# A nanobody against an Rpn family nuclease from Holdemanella

The surface this nanobody covers is mostly helical, with a short loop alongside, and it mixes charged side chains with nonpolar ones. It belongs to an Rpn family recombination-promoting nuclease/putative transposase from Holdemanella, and the sequence shown may be one domain of that protein.

Target sequence: MRSANLLNDFAFKYVFGEDCKEANDALKSLLTVFLERKVNHVIVKNSEMVKDYSKMKNSRLNLLVEFDDQTTVDLEMQLRQTKDHLPNRFNYYLARLHGSQDMEGKSYSQLKETIVMIFFNLILVDDDEICSTFTMRKWSGIPFVKESEDCMKLITVEMPKVDLKKPLSDMNEQEKMIYYFLNCHKGMDDSKIKVMIESDGMIQMLEKRVETISDDRWKKIIEDFRKLHENDDVSI

Starting nanobody: EVKLVESGGGLVQPGGSLRLSCAASGSLLGYFAIGWYRQTPGKQRDLVADIVLGSLTYYGDSVKGRFTISRDNTKNTVYLQMNSLKPEDTAVYYCYGDVAFEGEYWGQGTQVTVSS

Structure prediction before any mutation:
Amino acid sequence: MRSANLLNDFAFKYVFGEDCKEANDALKSLLTVFLERKVNHVIVKNSEMVKDYSKMKNSRLNLLVEFDDQTTVDLEMQLRQTKDHLPNRFNYYLARLHGSQDMEGKSYSQLKETIVMIFFNLILVDDDEICSTFTMRKWSGIPFVKESEDCMKLITVEMPKVDLKKPLSDMNEQEKMIYYFLNCHKGMDDSKIKVMIESDGMIQMLEKRVETISDDRWKKIIEDFRKLHENDDVSI
Amino acid sequence: EVKLVESGGGLVQPGGSLRLSCAASGSLLGYFAIGWYRQTPGKQRDLVADIVLGSLTYYGDSVKGRFTISRDNTKNTVYLQMNSLKPEDTAVYYCYGDVAFEGEYWGQGTQVTVSS
Repeated sequence: MRSANLLNDFAFKYVFGEDCKEANDALKSLLTVFLERKVNHVIVKNSEMVKDYSKMKNSRLNLLVEFDDQTTVDLEMQLRQTKDHLPNRFNYYLARLHGSQDMEGKSYSQLKETIVMIFFNLILVDDDEICSTFTMRKWSGIPFVKESEDCMKLITVEMPKVDLKKPLSDMNEQEKMIYYFLNCHKGMDDSKIKVMIESDGMIQMLEKRVETISDDRWKKIIEDFRKLHENDDVSI
Repeated sequence: EVKLVESGGGLVQPGGSLRLSCAASGSLLGYFAIGWYRQTPGKQRDLVADIVLGSLTYYGDSVKGRFTISRDNTKNTVYLQMNSLKPEDTAVYYCYGDVAFEGEYWGQGTQVTVSS
């Protein structure tokens, strides 16, 4: 039935990025879990690009999300090892996005919060932290501005750090969502997915969003992914 | 049709306790968020407490440590245990639900009055 999981960046962008109530609710769930704060309302700023993959051929596959009228998040998927200097690339994205705000006639106290959030299918830092927030600090670690006032953040989610073998009762909400991303294509054939779909409200919401995508739409998503990645035959 | 029905409001002395109940139509698992807001005359509704994604709890700053939100999925009911009540807790308390794929719903409200 399902031919891809949410490590497929086209599938990820479609599930979370369409401008409909089901996708918005799924996106609110993702942001609430990984920002560790309640997200009430979301607007996907590049939703038209999500609907028409052929127009995205030469563009970055990201979700640009504004929420609660105060914060902009650039959601990125980094699935593969690369020779590219990833920290410099994502710092560049953050700087460009934050610097793109129209400040003509405005005080700098009016700057809105800007976040680049990247889901990695690789390990960046040799520690146990799955989700990390990076801000400007002195070399001693003292923050330049207190956290509640910091308007530039880089957030990394290192998905391979999740122990997929541990029981669901030992998983927090971040770990459950990552498990779902990695295994949702298995459906009821995965015992943890089955239990979560039956009893976990967050995962039920994600699954209901995934179920709204027709088989024809899934075939198109997979075809478009294969066309863009002709020599990258990664089945997930 | 989504319905949220509050009960348990009333008059209580300072330092006392009350327990509010909100009976929800349909399964609580269908709610992105369900909980309580309160409103005094002339002011906007303020968050008291809610349960988000079935397990994450959030409290307004003025009630942290005194109020506890909980739920019973078999009865589709959300509870607000209010301890150490103060006169400033006097308000109309509204049950609030953000129902996945449907939208936001409010109960009729129940009056809580804290006075000697």

Residues are numbered sequentially along each chain, rather than by an antibody scheme. Every structure and outcome here is computed, and none has been confirmed by experiment. Each round mutates the running best, which at first is the starting nanobody, and is compared with it.

## Across the three binding loops

Problem: Round 1 makes A33S in CDR1. Is the variant predicted to gain or lose affinity?

Solution: It gains predicted affinity and becomes the running best. Binder A33 has no consistent contact with the target, whereas serine just reaches target K38. A small hydroxyl group plausibly suits the neighborhood of a lysine, though so faint a contact explains the gain only in part.

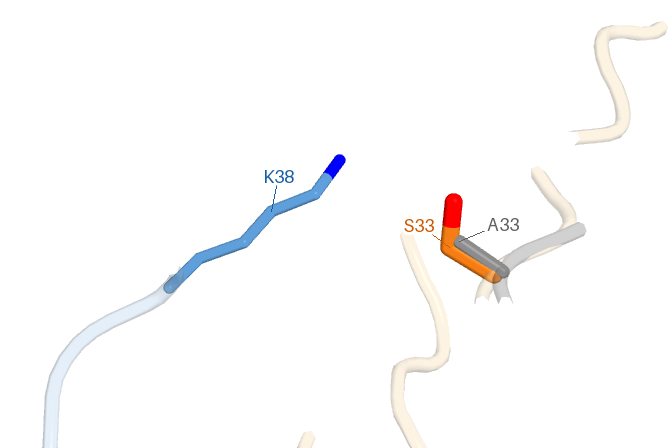
A33S beside target K38, with the old side chain in gray, the new one in orange and the target's residues in blue. Each close-up shows one of several predicted models, with close polar atoms joined by dashes; only those that persist from model to model count as bonds in the text.

Problem: Round 2 makes F101Q in CDR3. The claim is that it models as a better binder than the running best. Agree or disagree?

Solution: Disagree; it is predicted to be about equal, and F101 stays. The phenylalanine lies against target E22, D25, M205 and K208, and its backbone forms a hydrogen bond to D25. Glutamine keeps that bond and the contacts with E22 and K208 but leaves M205. This suggests that the ring is dispensable while those other interactions persist.

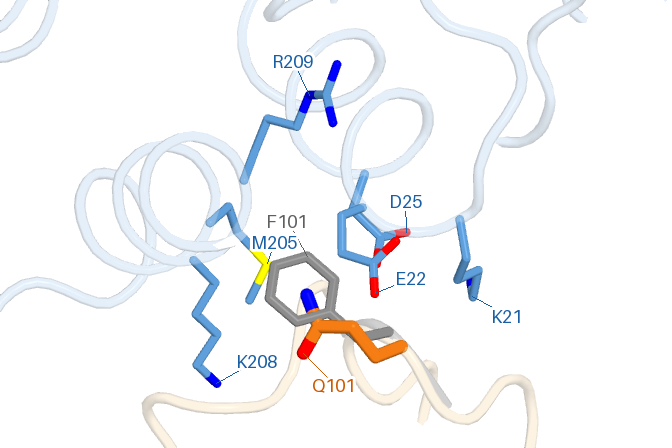
F101Q with target K21, E22, D25, M205, K208 and R209.

Problem: Round 3 makes L53Y in CDR2. Relative to the running best, is the modelled binding tighter or looser?

Solution: Far looser, so L53 is kept. The leucine nestles among target S29, T32 and M202, and with tyrosine the complex can no longer be modelled reliably. A longer, rigid ring with a polar tip may not fit a space that suits a branched aliphatic group.

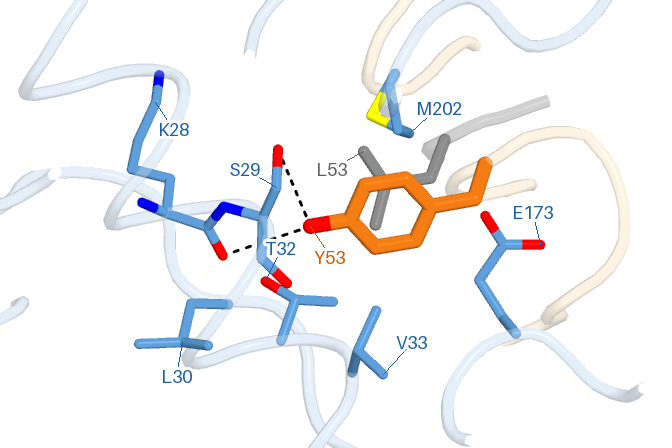
L53Y among target residues including S29, T32, V33, E173 and M202.

## CDR1 and its neighboring loops

Problem: Round 4 makes F32Y in CDR1. Is the variant expected to retain less affinity than the running best?

Solution: Yes, it is expected to retain less, and it is set aside. Binder F32 rests against target K28 and M205. Tyrosine keeps these contacts and adds hydrogen bonds to target T32 and the backbone of V39, so the contacts alone do not explain the loss. Perhaps the bonds fail to repay the cost of stripping water from the hydroxyl.

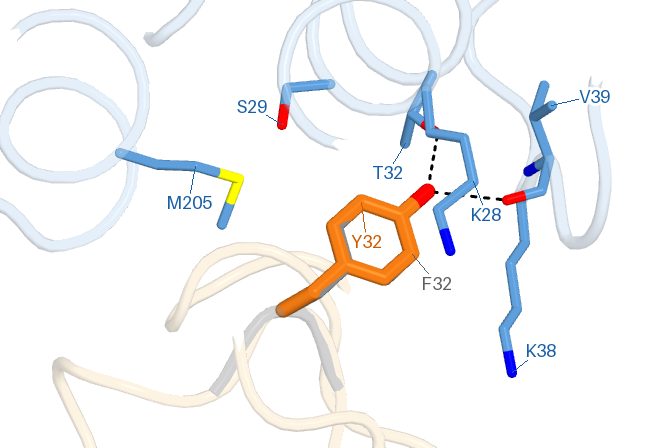
F32Y with target K28, S29, T32, K38, V39 and M205.

Problem: Round 5 makes V99A in CDR3. Does predicted affinity rise or fall?

Solution: Neither; it is essentially unchanged, and V99 remains. Valine and alanine both only graze target K21, so trimming this side chain appears to remove little from the interface.

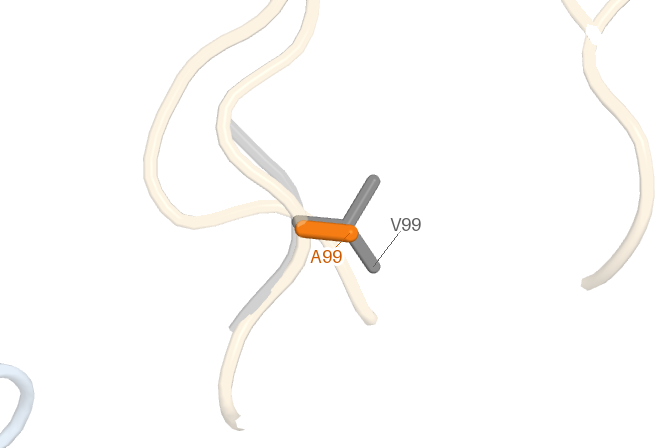
V99A, with no target residue near enough to be drawn.

Problem: Round 6 makes L56T in CDR2. Would you agree that the variant is a better predicted binder?

Solution: No, it is predicted to bind worse, so L56 stays. The leucine brushes target T32, while the shorter threonine makes no lasting contact. That small loss may not be the whole explanation, since a polar, beta-branched residue could also alter how the binder's loop sits.

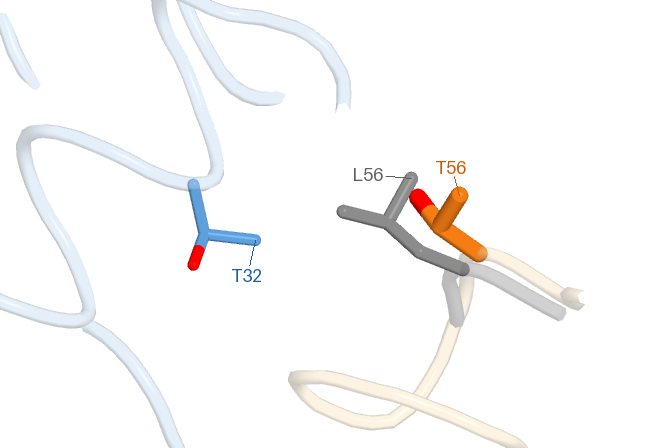
L56T near target T32.

Problem: Round 7 makes F32M in CDR1. Is this a tighter or a looser binder in the prediction?

Solution: Tighter, and M32 joins S33 in the running best. Where phenylalanine meets target K28 and M205, methionine meets D25 and K28. Binder F101 also picks up a contact with target R209. Methionine is nonpolar but flexible, and may let the loops settle more comfortably in this particular design.

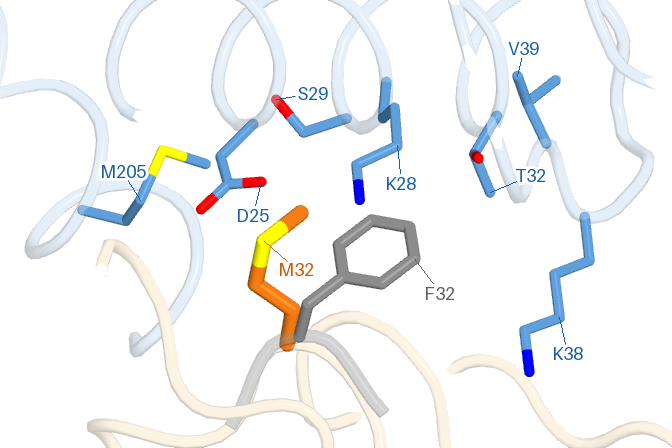
F32M with target residues including D25, K28, S29 and M205.

## Around the target's loop and the facing helices

Problem: Round 8 makes Y58S in CDR2. Does the variant hold less predicted affinity than the running best?

Solution: Yes, far less, and Y58 is retained. The tyrosine lies against R37 and K38 in the target's loop, while the serine variant yields no dependable binding arrangement. An aromatic ring offers a broad face to the long side chains of arginine and lysine, and serine is probably too small to replace it.

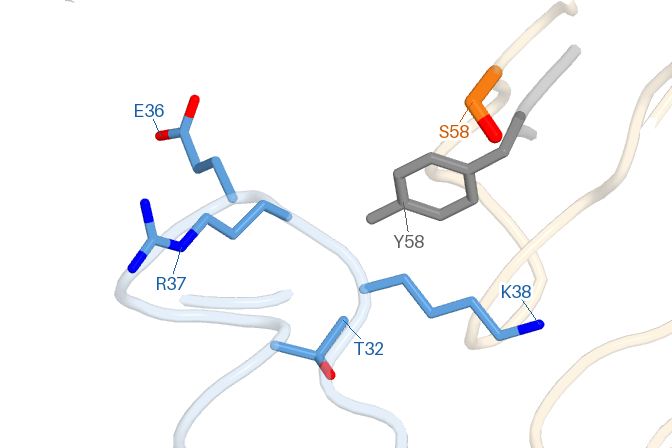
Y58S beside target T32, E36, R37 and K38.

Problem: Round 9 combines L29Y in CDR1 with V52K in CDR2. Does the variant gain or lose modelled affinity?

Solution: It loses a great deal, and neither mutation is carried forward. In the running best, binder L29 touches target S199 and G201, and binder V52 touches target K38. The double mutant cannot be placed on the target with any certainty. A lysine next to K38 could be repelled, and a tyrosine could crowd the helix, but this round cannot separate the two effects.

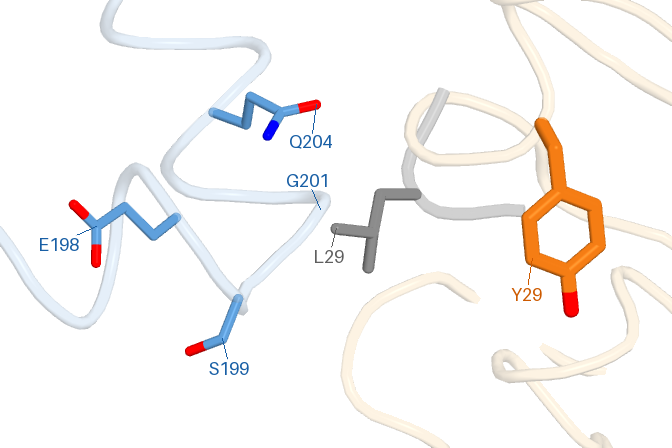
L29Y near target E198, S199, G201 and Q204, with the variant laid onto the earlier design's pose.

Problem: Round 10 combines Y58F in CDR2 with F101E in CDR3. The claim is that predicted binding improves. Agree or disagree?

Solution: Disagree; it is far worse, and the running best stands. Beforehand, binder Y58 covers target R37 and K38, while F101 contacts E22, D25, M205, K208 and R209. Afterwards no trustworthy complex emerges. Glutamate brings negative charge toward target E22 and D25, which could be unfavorable despite the basic residues nearby, but the paired change leaves the cause open.

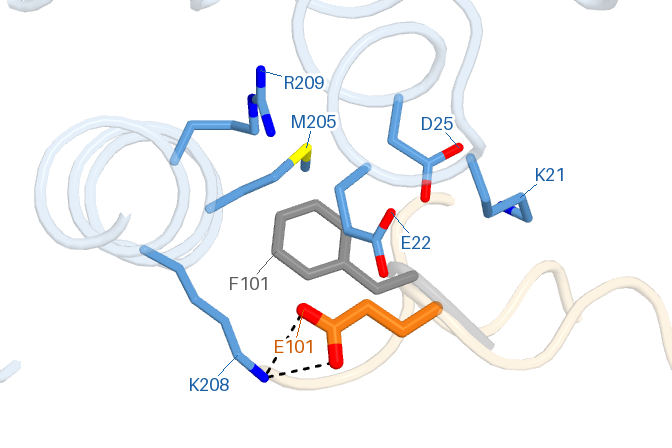
F101E with target K21, E22, D25, M205, K208 and R209.

Problem: Round 11 makes D50N in CDR2. Compared with the running best, is binding expected to be tighter or looser?

Solution: Much looser, so D50 is kept. The aspartate forms a salt bridge with target K38, and with asparagine the binder's position becomes uncertain. Because the two side chains are nearly the same size, the negative charge is probably what matters.

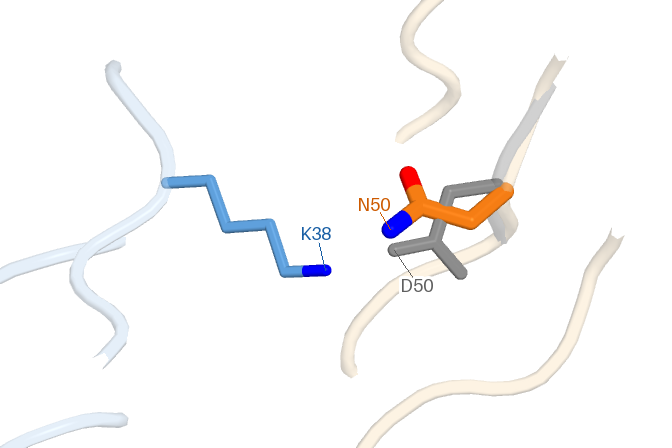
D50N beside target K38, with the variant laid onto the earlier design's pose.

Problem: Round 12 combines Y58F in CDR2 with A100Y in CDR3. Does the variant retain less computed affinity than the running best?

Solution: No, it holds more, and both mutations join M32 and S33 in the running best. Binder F58 keeps the tyrosine's contacts with target R37 and K38 and adds E36. Binder A100 meets only target M205, whereas Y100 spreads across G201, M202 and M205, plausibly covering more nonpolar surface.

Neither mutation is tested alone, so the gain belongs to the pair. The result does show that F58 can be accommodated, which shifts suspicion in round 10 toward F101E.

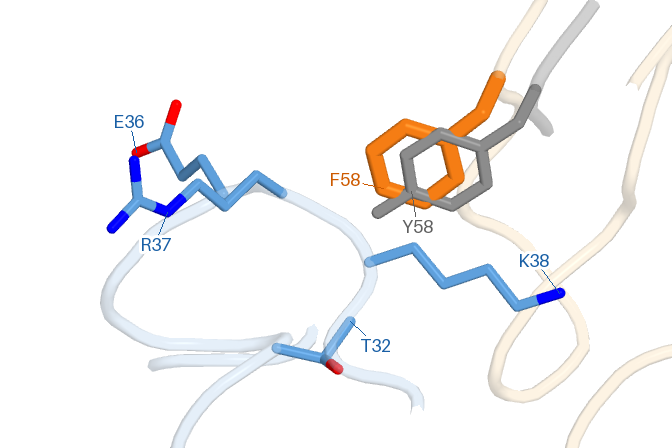
Y58F beside target T32, E36, R37 and K38.

## CDR1 between target K28 and K38

Problem: Round 13 makes M32F in CDR1. Does the variant gain or lose predicted affinity?

Solution: It gains, and F32 returns to the running best. Methionine contacts target D25 and K28, while the restored ring reaches K28, S29 and K38. Binder S33 now forms a hydrogen bond to K38, although Y100 loses touch with target G201.

This reverses the preference seen in round 7. The designs differ by F58 and Y100, so these residues presumably change how the ring can sit. One possibility is that Y100 now covers target M205, which F32 originally touched, leaving the ring better placed toward K38.

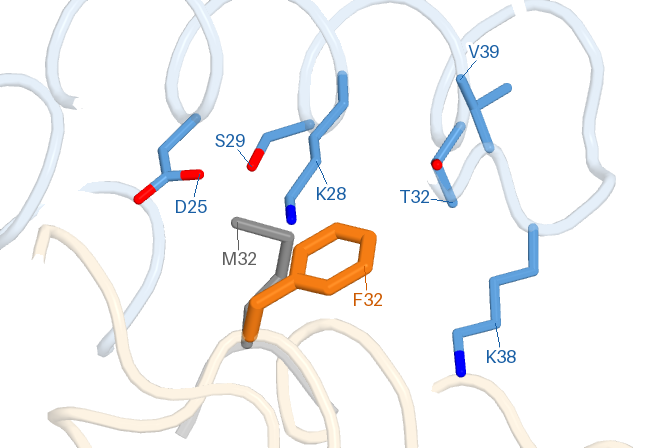
M32F with target D25, K28, S29, T32, K38 and V39.

Problem: Round 14 makes F32N in CDR1. Would you agree that it models as a better binder than the running best?

Solution: No, it is predicted to bind far worse, and F32 stays. Asparagine gives up the ring's contacts with target S29 and K38 and only skims K28, and the hydrogen bond from binder S33 to K38 disappears. Binder F58 regains target E36 and Y100 regains G201, but these do not compensate. A short polar side chain probably leaves the space underfilled.

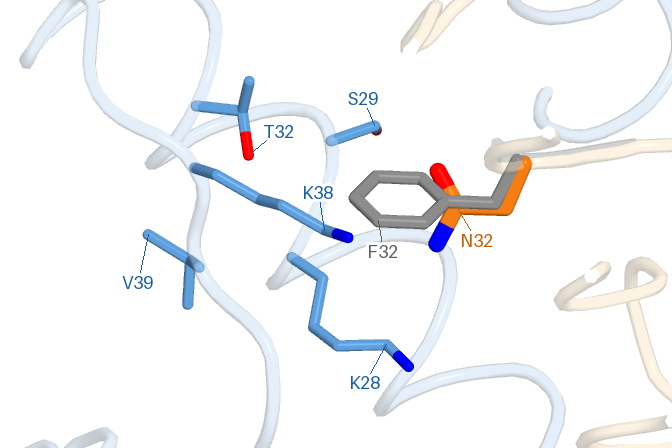
F32N with target K28, S29, T32, K38 and V39.

## The whole interface

The best design overall comes from round 13. It differs from the start by A33S, Y58F and A100Y, is predicted to bind far better, and has a confidently modelled interface.

Final nanobody: EVKLVESGGGLVQPGGSLRLSCAASGSLLGYFSIGWYRQTPGKQRDLVADIVLGSLTFYGDSVKGRFTISRDNTKNTVYLQMNSLKPEDTAVYYCYGDVYFEGEYWGQGTQVTVSS

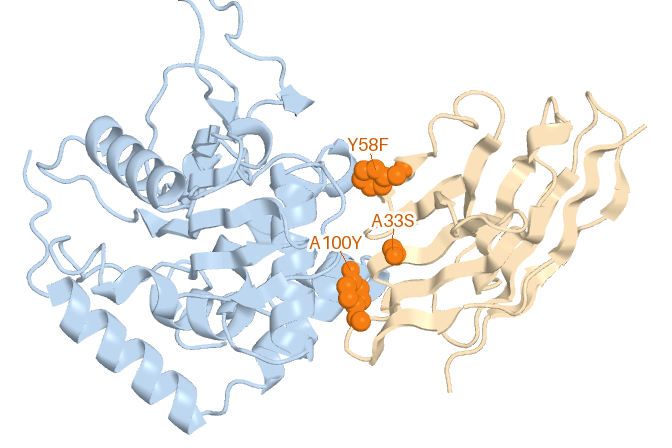
The final complex, with the target in pale blue, the binder in pale orange and the side chains that differ from the start as orange spheres.

The predictions favor a binder that surrounds target K38. Binder D50 supplies a negative charge, S33 a small hydrogen-bonding group, and F32, V52 and F58 nonpolar contact. Position 58 appears to need an aromatic ring. Position 32 does best with a sizeable nonpolar side chain, with phenylalanine preferred to methionine once F58 and Y100 are present.

Along the helices, the favored design keeps leucine at 53 against target S29, T32 and M202, and has tyrosine at 100 over M202 and M205. Binder F101 forms a backbone hydrogen bond to target D25, and glutamine serves about as well where it is tried. Position 99 tolerates alanine. The salt bridge from binder D98 to target K28 and the hydrogen bond from S55 to E173 also contribute contacts, though neither is tested by mutation.

The predictions disfavor neutralizing D50, shrinking position 58 to serine, and placing tyrosine at 53, threonine at 56, or tyrosine or asparagine at 32. They also disfavor L29Y with V52K, and F101E with Y58F, although those mutations are judged only as pairs.